# Mutating a minibinder against an OmpA-like domain

A histidine on one β-strand of the target, an OmpA-like domain-containing protein from an unclassified Cupriavidus, meets both a helix and a strand of our 63-residue minibinder. All structures and outcomes here are a model's predictions, plausible but never measured.

Target sequence: MNLAWYLPLVLACSFASPALACLPGKHFDLYFSAGSVVPSATEARRLALWVAELRRDVPTQQVFAMSGYADSAEPRARELSRLRLDAVHRLLTRWRFNQVPIATHYGVYPAGTVSNGKRVEISLLPACPNDCCGNGERRGTASPA

Starting binder: MSEKKLSKRGKKLLKKYKKKLKKSKNKKLAKKLEKALKKLIEAKYSGPDPPDEDFTVTIEEPQ

This is the structural model for those sequences.
Amino acid sequence: MNLAWYLPLVLACSFASPALACLPGKHFDLYFSAGSVVPSATEARRLALWVAELRRDVPTQQVFAMSGYADSAEPRARELSRLRLDAVHRLLTRWRFNQVPIATHYGVYPAGTVSNGKRVEISLLPACPNDCCGNGERRGTASPA
Amino acid sequence: MSEKKLSKRGKKLLKKYKKKLKKSKNKKLAKKLEKALKKLIEAKYSGPDPPDEDFTVTIEEPQ
Repeated sequence: MNLAWYLPLVLACSFASPALACLPGKHFDLYFSAGSVVPSATEARRLALWVAELRRDVPTQQVFAMSGYADSAEPRARELSRLRLDAVHRLLTRWRFNQVPIATHYGVYPAGTVSNGKRVEISLLPACPNDCCGNGERRGTASPA
Repeated sequence: MSEKKLSKRGKKLLKKYKKKLKKSKNKKLAKKLEKALKKLIEAKYSGPDPPDEDFTVTIEEPQ
């Protein structure tokens, strides 16, 4: 009977778990109309707003990665993917987002394998310890319930 | 929750970046970039995705 008092309902402290599990990097997808290599005014504005947030919220950066894509159903898909990449790369360079290394590639999504393969995918890895510079301190990402 | 497992595209992309970085004059920077690019690739290219065709990769270092 002496051991029954140490019921193992010990406090299972989960306080040591990380406060936030964030996906590394800041990510953005810029979309194109079929056959186009020029971002629409709407998409260019979306990108400009995103990079303004990066300037505000991510003061230290390590690398950009950019991926240009086309859908295989598009004529000259591989050429479209390269031209799309080049167009967005020029925008970021014009906006002075070339102060850190930029890794680029381009390729083709097989048709029907993703919802919209007509895009340039942009990723930034911050220099923050958690690789996303995201926690509860900032203002711009909190959404009201 | 999927385990951290690179797709075929992610593996191929990482291999191409590693090859480019082996040619870099600045080995300390190249090692940092390899780690950084691996983190981004794992974030974007984990899990199943379709096979890609060959693609060209480039790394621009600021001066």

That histidine is the target's H105. The binder's strand pairs with the target strand that carries it, helix 1 lies against the histidine itself, and helix 2 reaches across to target P24, E121 and L125. Each variant is built from, and compared with, the best design so far, called the parent sequence.

## R9Y and E60K

In helix 1, binder R9 hydrogen-bonds to target Y109; on the strand, binder E60 does so to target H89. True or false: R9Y with E60K would favor binding?

True, the model predicts, and both are kept. Y9 hydrogen-bonds to target Y69 and H105, while K60 rests against target H89 and T104 and retains its backbone pairing. A ring plausibly suits the aromatic neighbors of position 9, though either mutation could be responsible.

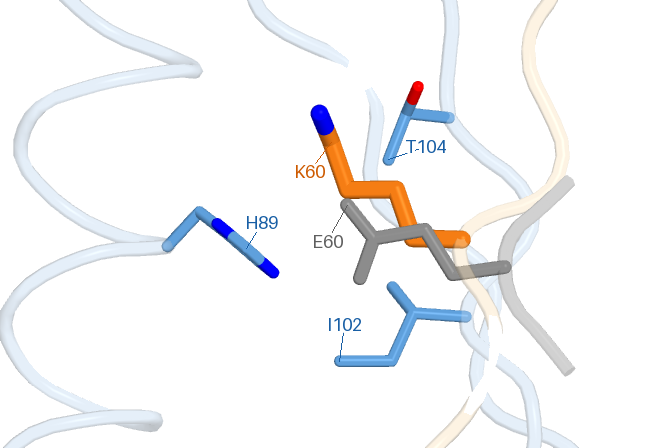
E60K beside target H89, I102 and T104, with the old side chain gray, the new one orange and target residues blue. Each close-up shows one of several predicted models, with close polar atoms joined by dashes; the description keeps to bonds found in a majority of the models.

## A43R and P62W

Binder A43, in helix 2, touches target L23 and P24, and the tail's P62 lies against target Q99, V100 and P101. Should we worry about A43R with P62W?

Yes, binding is predicted to worsen, so the parent sequence stays. R43 still touches target P24, but W62 finds no lasting partner and the binder shifts. Compact proline may fit that target loop better than tryptophan.

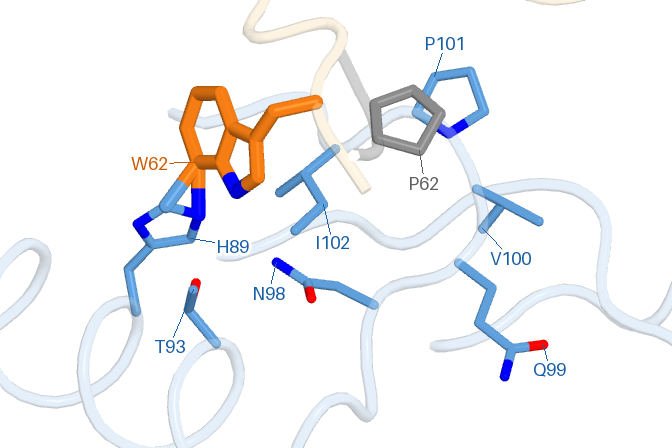
P62W near target Q99, V100 and P101.

## Y17Q and A43V

Binder Y17, in helix 1, covers target A103 and hydrogen-bonds to the T104 backbone; A43 sits by target L23 and P24. How does a Y17Q, A43V variant bind?

Far more weakly than the parent sequence, by prediction. The model cannot place it reliably, leaving no contacts to interpret. Losing the ring could be costly, as could putting β-branched valine in a helix.

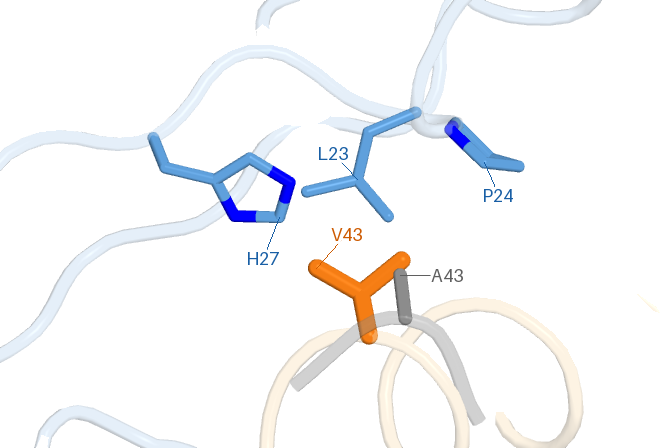
A43V by target L23, P24 and H27, with the variant laid onto the earlier design's pose.

## V57L and E61K

Binder V57 meets target H105 from the strand, while E61, just beyond it, grazes target P101. Following V57L and E61K, how does binding compare?

It is predicted to be worse. L57 still meets the histidine, K61 has no consistent contact, and binder K44 gains a salt bridge to target D29. These contacts don't explain the decline, though valine generally favors strands more than leucine does.

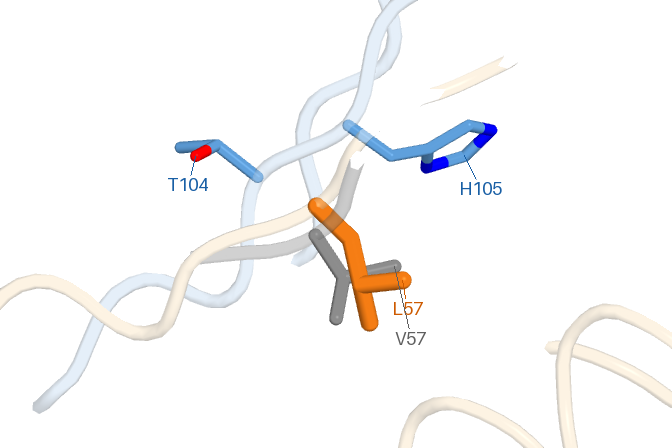
V57L beside target T104 and H105.

## D52G and T56E

Binder D52 sits in a loop with no regular partner, and the strand's T56 leans on target Y106. Would D52G and T56E make the complex more or less stable?

More stable, in the model, and this becomes the parent sequence. E56 stays on target Y106 and G52 brushes target V108. Binder E53 and Q63 gain backbone hydrogen bonds to target V108 and N98, respectively. Glycine's flexibility may help extend the pairing, and glutamate may suit the nearby target R78.

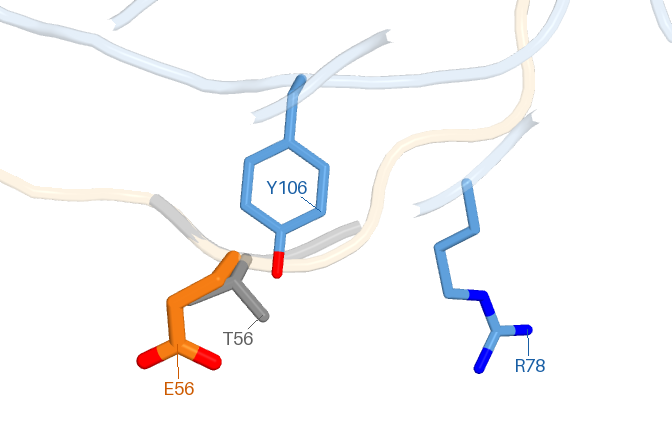
T56E with target R78 and Y106.

## D49G and F55L

Binder D49 is a loop residue with no settled contact. F55, on the strand, lies against target R78, Y106, G107 and V108 and pairs with the Y106 backbone. True or false: D49G with F55L would favor binding?

False; predicted binding is about unchanged, and neither is kept. G49 stays free and L55 moves to target H105. The backbone bonds from binder E53 and Q63 disappear, perhaps offset by new contacts from Y17 to target H105 and from P50 to target Y109.

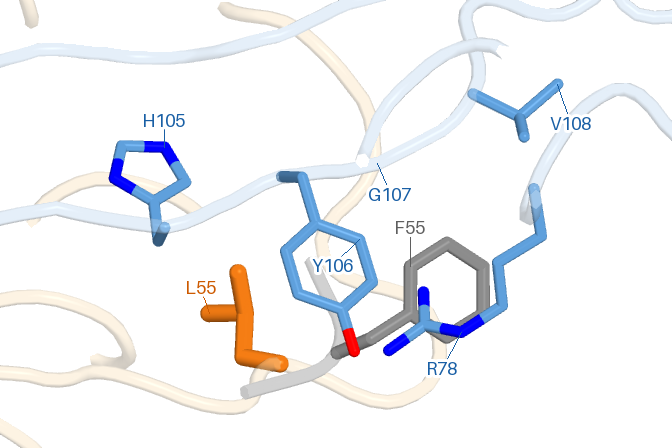
F55L among target R78, H105, Y106 and V108.

## Y9L and T58L

Binder Y9 hydrogen-bonds to target Y69 and H105, and the strand's T58 pairs with the backbone of target T104. Might Y9L and T58L hurt?

Yes, weaker binding is expected. L58 preserves the pairing, but L9 loses touch with the target, and binder E53 and Q63 lose their backbone bonds. Leucine may lack the reach of a ring at position 9, although T58L could contribute.

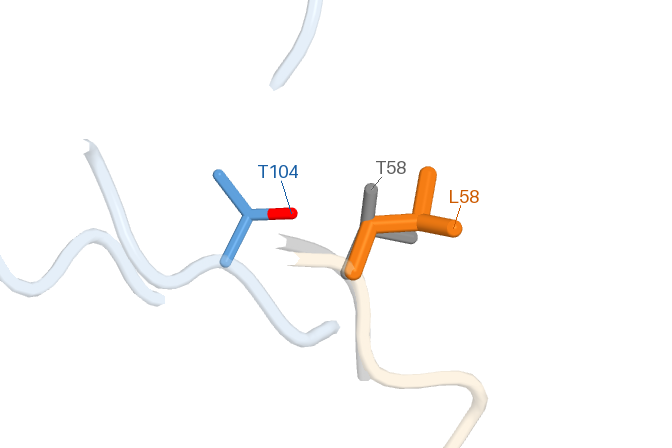
T58L opposite target T104.

## K39Q

Binder K39, in helix 2, lies on target L125 and forms a salt bridge with target D131. How does the K39Q variant bind?

Much more weakly than the parent sequence, the model predicts. Q39 touches target L23 instead, and binder L37, L40 and Q63 lose packing against target V63, L124 and N98. Giving up the salt bridge with no polar contact in return probably loosens helix 2.

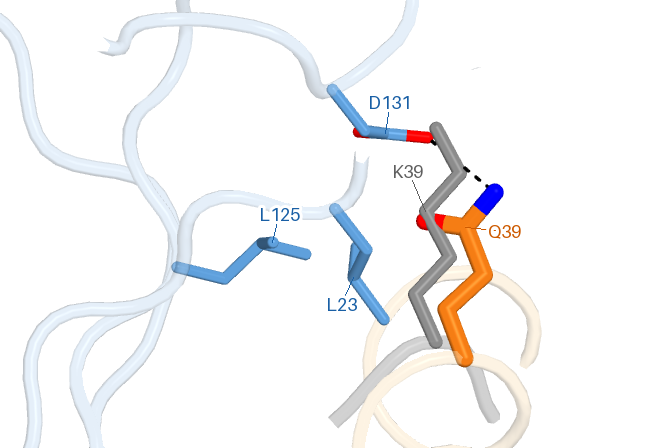
K39Q with target L23, L125 and D131.

## D54P

Just before the strand, binder D54 skims target H105, Y106 and G107. Following D54P, how does the binder compare?

It is predicted to bind better, and D54P joins the parent sequence. Proline itself makes only glancing contact, but binder P51 now reaches target Y69, and G52 takes over from E53 in pairing with target V108. Proline restricts the backbone, so it may hold the loop in a useful shape.

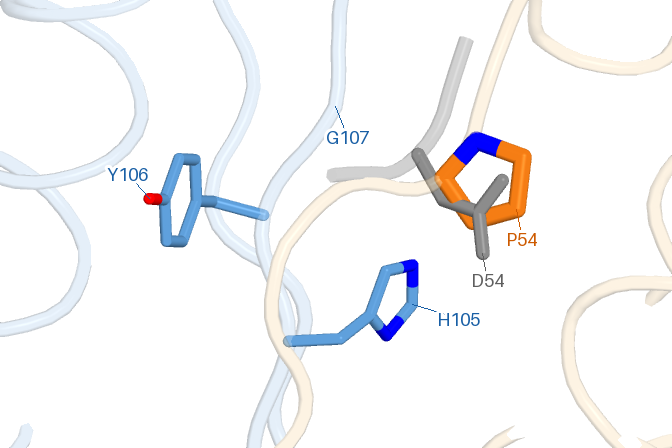
D54P near target H105, Y106 and G107.

## K39Q and A43E

Binder K39 still bridges to target D131, and A43, a helical turn away, touches target P24. With K39Q and A43E together, would the complex be more or less stable?

More stable, as computed, and both are carried forward. Q39 hydrogen-bonds to the backbone of target L23 and touches target L125. E43 hydrogen-bonds to target H27 and the G25 backbone, and binder Y45 gains a bond to target E121. Since K39Q alone fared badly in the previous parent sequence, this network likely compensates for the missing salt bridge.

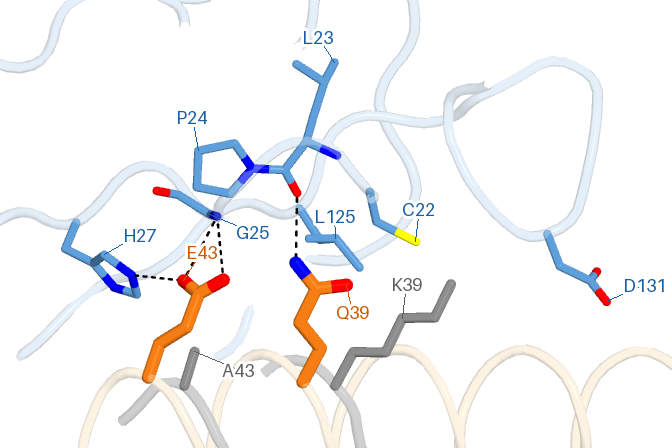
K39Q and A43E with target L23, P24, G25, H27, L125 and D131.

## K44Y and F55W

Binder K44, in helix 2, touches target H27 and forms salt bridges with target D29 and E121. F55 contacts target R78 and Y106 through V108. True or false: K44Y with F55W would favor binding?

False; the pair is predicted to disfavor it strongly. Y44 keeps only target H27, and W55 only target R78 and Y106. Binder Q39, E43 and Y45 also lose hydrogen bonds. Removing a positive charge from an acidic patch is a likely cause, but the bulkier tryptophan may share the blame.

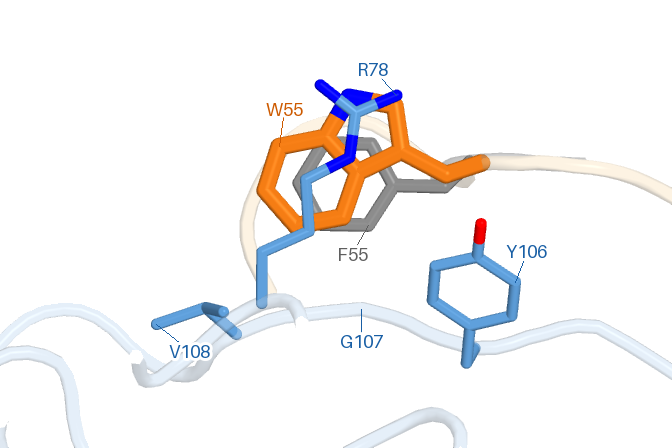
F55W among target R78, Y106, G107 and V108.

## M1V and Y17F

Binder M1, at the chain's start, has no stable contact. Y17 covers target A103 and bonds to the T104 backbone. Is there reason to fear M1V with Y17F?

No, modelled binding is about the same, and the parent sequence stays. V1 remains unengaged, and F17 keeps the packing without the hydrogen bond. The hydroxyl appears dispensable.

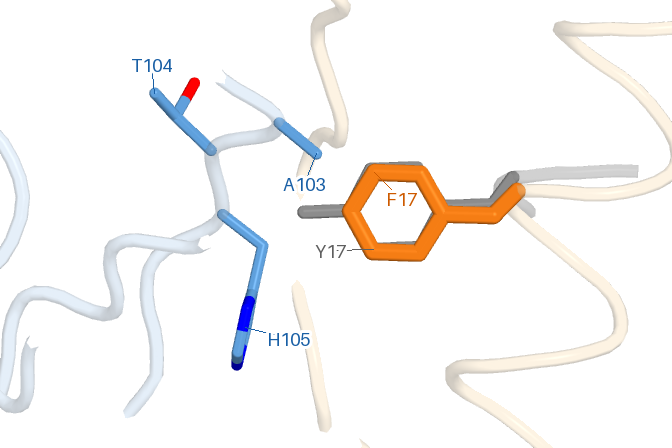
Y17F beside target A103, T104 and H105.

## I41F and F55G

Binder I41, in helix 2, has no regular partner, whereas F55 spreads over target R78 and Y106 through V108. How does an I41F, F55G variant bind?

More weakly, according to the model. F41 only grazes target A65, and G55 keeps the backbone bond to target Y106 but none of the packing. Leucine was tolerated at 55, so having no side chain there may be the problem.

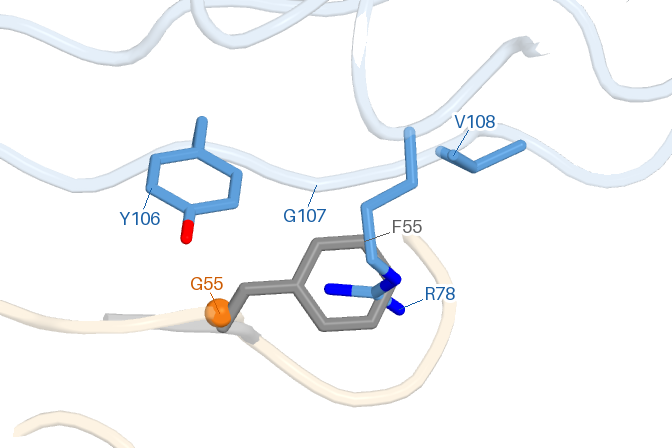
F55G with target R78, Y106, G107 and V108.

## E56R and P62G

Binder E56 leans on target Y106, and P62 on target Q99, V100 and P101. Following E56R and P62G, how does binding compare?

It is computed to be worse. R56 keeps its partner, G62 makes only faint contact, and binder K60 comes away from target H89 and T104. Glycine may slacken the tail, while arginine brings positive charge near target R82.

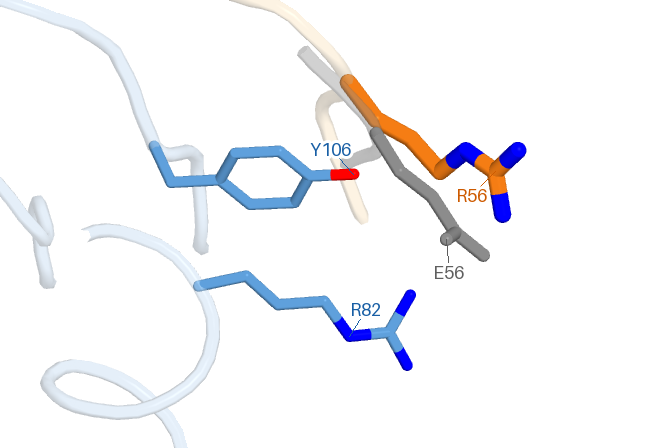
E56R near target R82 and Y106.

## L37F and E43R

In helix 2, binder L37 touches target A103, and E43 hydrogen-bonds to target G25 and H27. Would L37F and E43R make the complex more or less stable?

Far less stable, by prediction. F37 still touches target A103, but R43 turns to form a salt bridge with target D131. Binder Q39 loses its bond to target L23, and K44 its bridge to target D29. The charge reversal seems to unravel the polar network, though L37F is not tested separately.

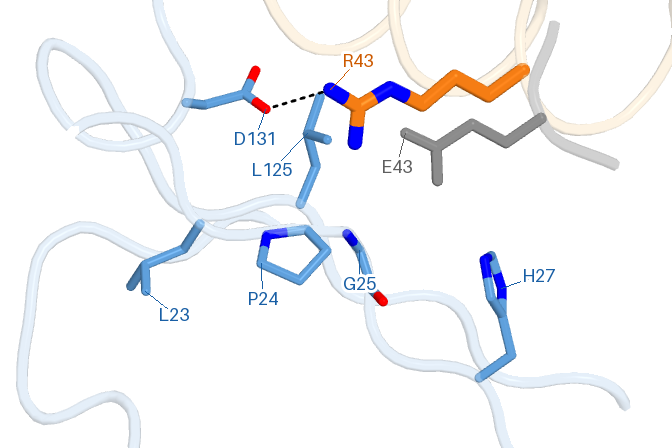
E43R with target P24, G25, H27 and D131.

## Y9F and Y17F

Binder Y9 hydrogen-bonds to target Y69 and H105, and Y17 to the backbone of target T104. True or false: Y9F with Y17F would favor binding?

False; expected binding is about equal, and the parent sequence is retained. The hydrogen bonds vanish, but F9 settles against target H105 and F17 against target A103 and T104. This suggests that the rings do most of the work at both positions.

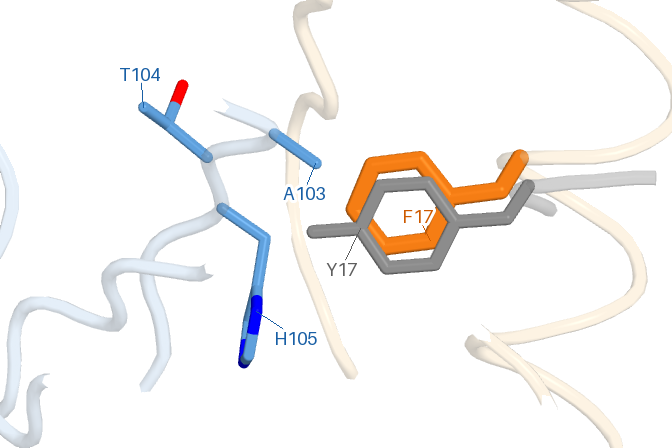
Y17F against target A103, T104 and H105.

## Y9D and Q39K

Binder Y9 engages target Y69 and H105, while Q39 bonds to target L23 and touches target L125. Should Y9D with Q39K concern us?

Yes, predicted binding falls sharply. D9 has no dependable contact, and K39 only brushes target P126 and D131, without its former salt bridge. The binder shifts, and its L13 and Y17 leave target H105 and A103. A short, charged residue replacing the ring may dislodge helix 1, although Q39K could also matter.

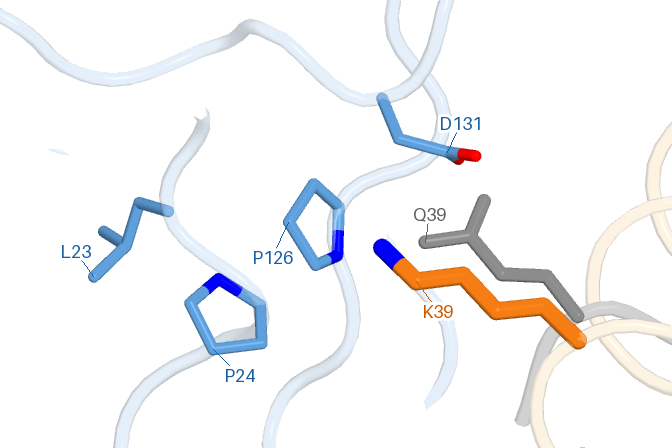
Q39K near target L23, P24, P126 and D131, with the old binder laid onto the new pose.

## Y17D and L37I

Binder Y17 and L37 both rest on target A103, from different helices. How does a Y17D, L37I variant bind?

Far more weakly, in the model. I37 holds that contact, but D17 switches to hydrogen-bonding with target H105, which loses its bond to binder Y9. As in the Y17Q variant, a polar side chain probably cannot replace a ring over this nonpolar spot, though neither variant changes position 17 alone.

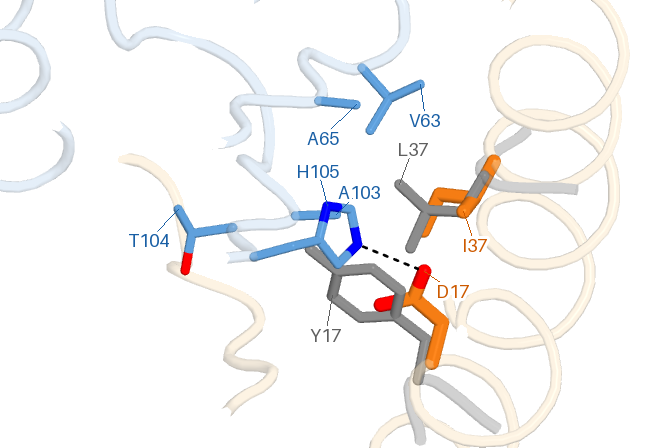
Y17D and L37I with target V63, A65, A103, T104 and H105.

## The best design and what the target wants

The best design carries R9Y, K39Q, A43E, D52G, D54P, T56E and E60K. It is predicted to bind far better than the starting binder, with a confidently modelled interface.

Its sequence: MSEKKLSKYGKKLLKKYKKKLKKSKNKKLAKKLEKALKQLIEEKYSGPDPPGEPFEVTIKEPQ

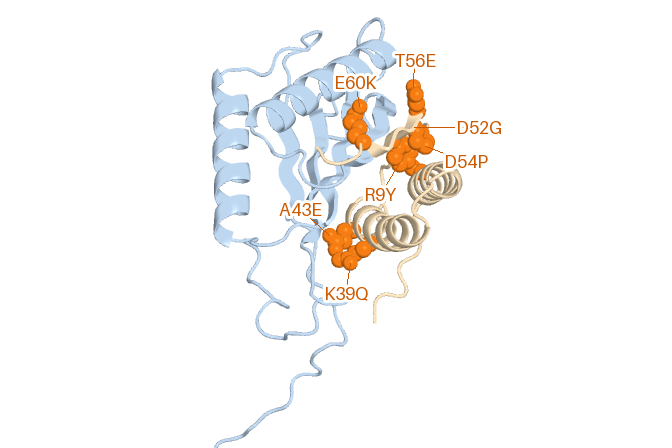
The whole final complex, target pale blue and binder pale orange, with side chains that differ from the start as orange spheres.

The predictions favor a binder strand whose positions 55, 58 and 60 pair with the backbone of target Y106, T104 and I102. Glycine at 52 and proline at 54 suit the approach, and proline at 62 fits the target loop at the far end. Along the strand, the favored side chains are phenylalanine or leucine at 55, glutamate at 56, valine at 57, threonine at 58 and lysine at 60.

On helix 1, they favor tyrosine or phenylalanine at 9 and 17, facing target Y69, H105 and A103. On helix 2, leucines 33, 37 and 40 supply nonpolar packing, K44 meets target D29 and E121, and Q39 and E43 together hydrogen-bond to the target's L23 to H27 stretch.

They argue against aspartate or leucine at binder position 9, aspartate or glutamine at 17, arginine at 43, glycine or tryptophan at 55, replacing K44 or P62, and using Q39 without E43. Most of these warnings come from paired mutations, so the share owed to any one position remains an inference.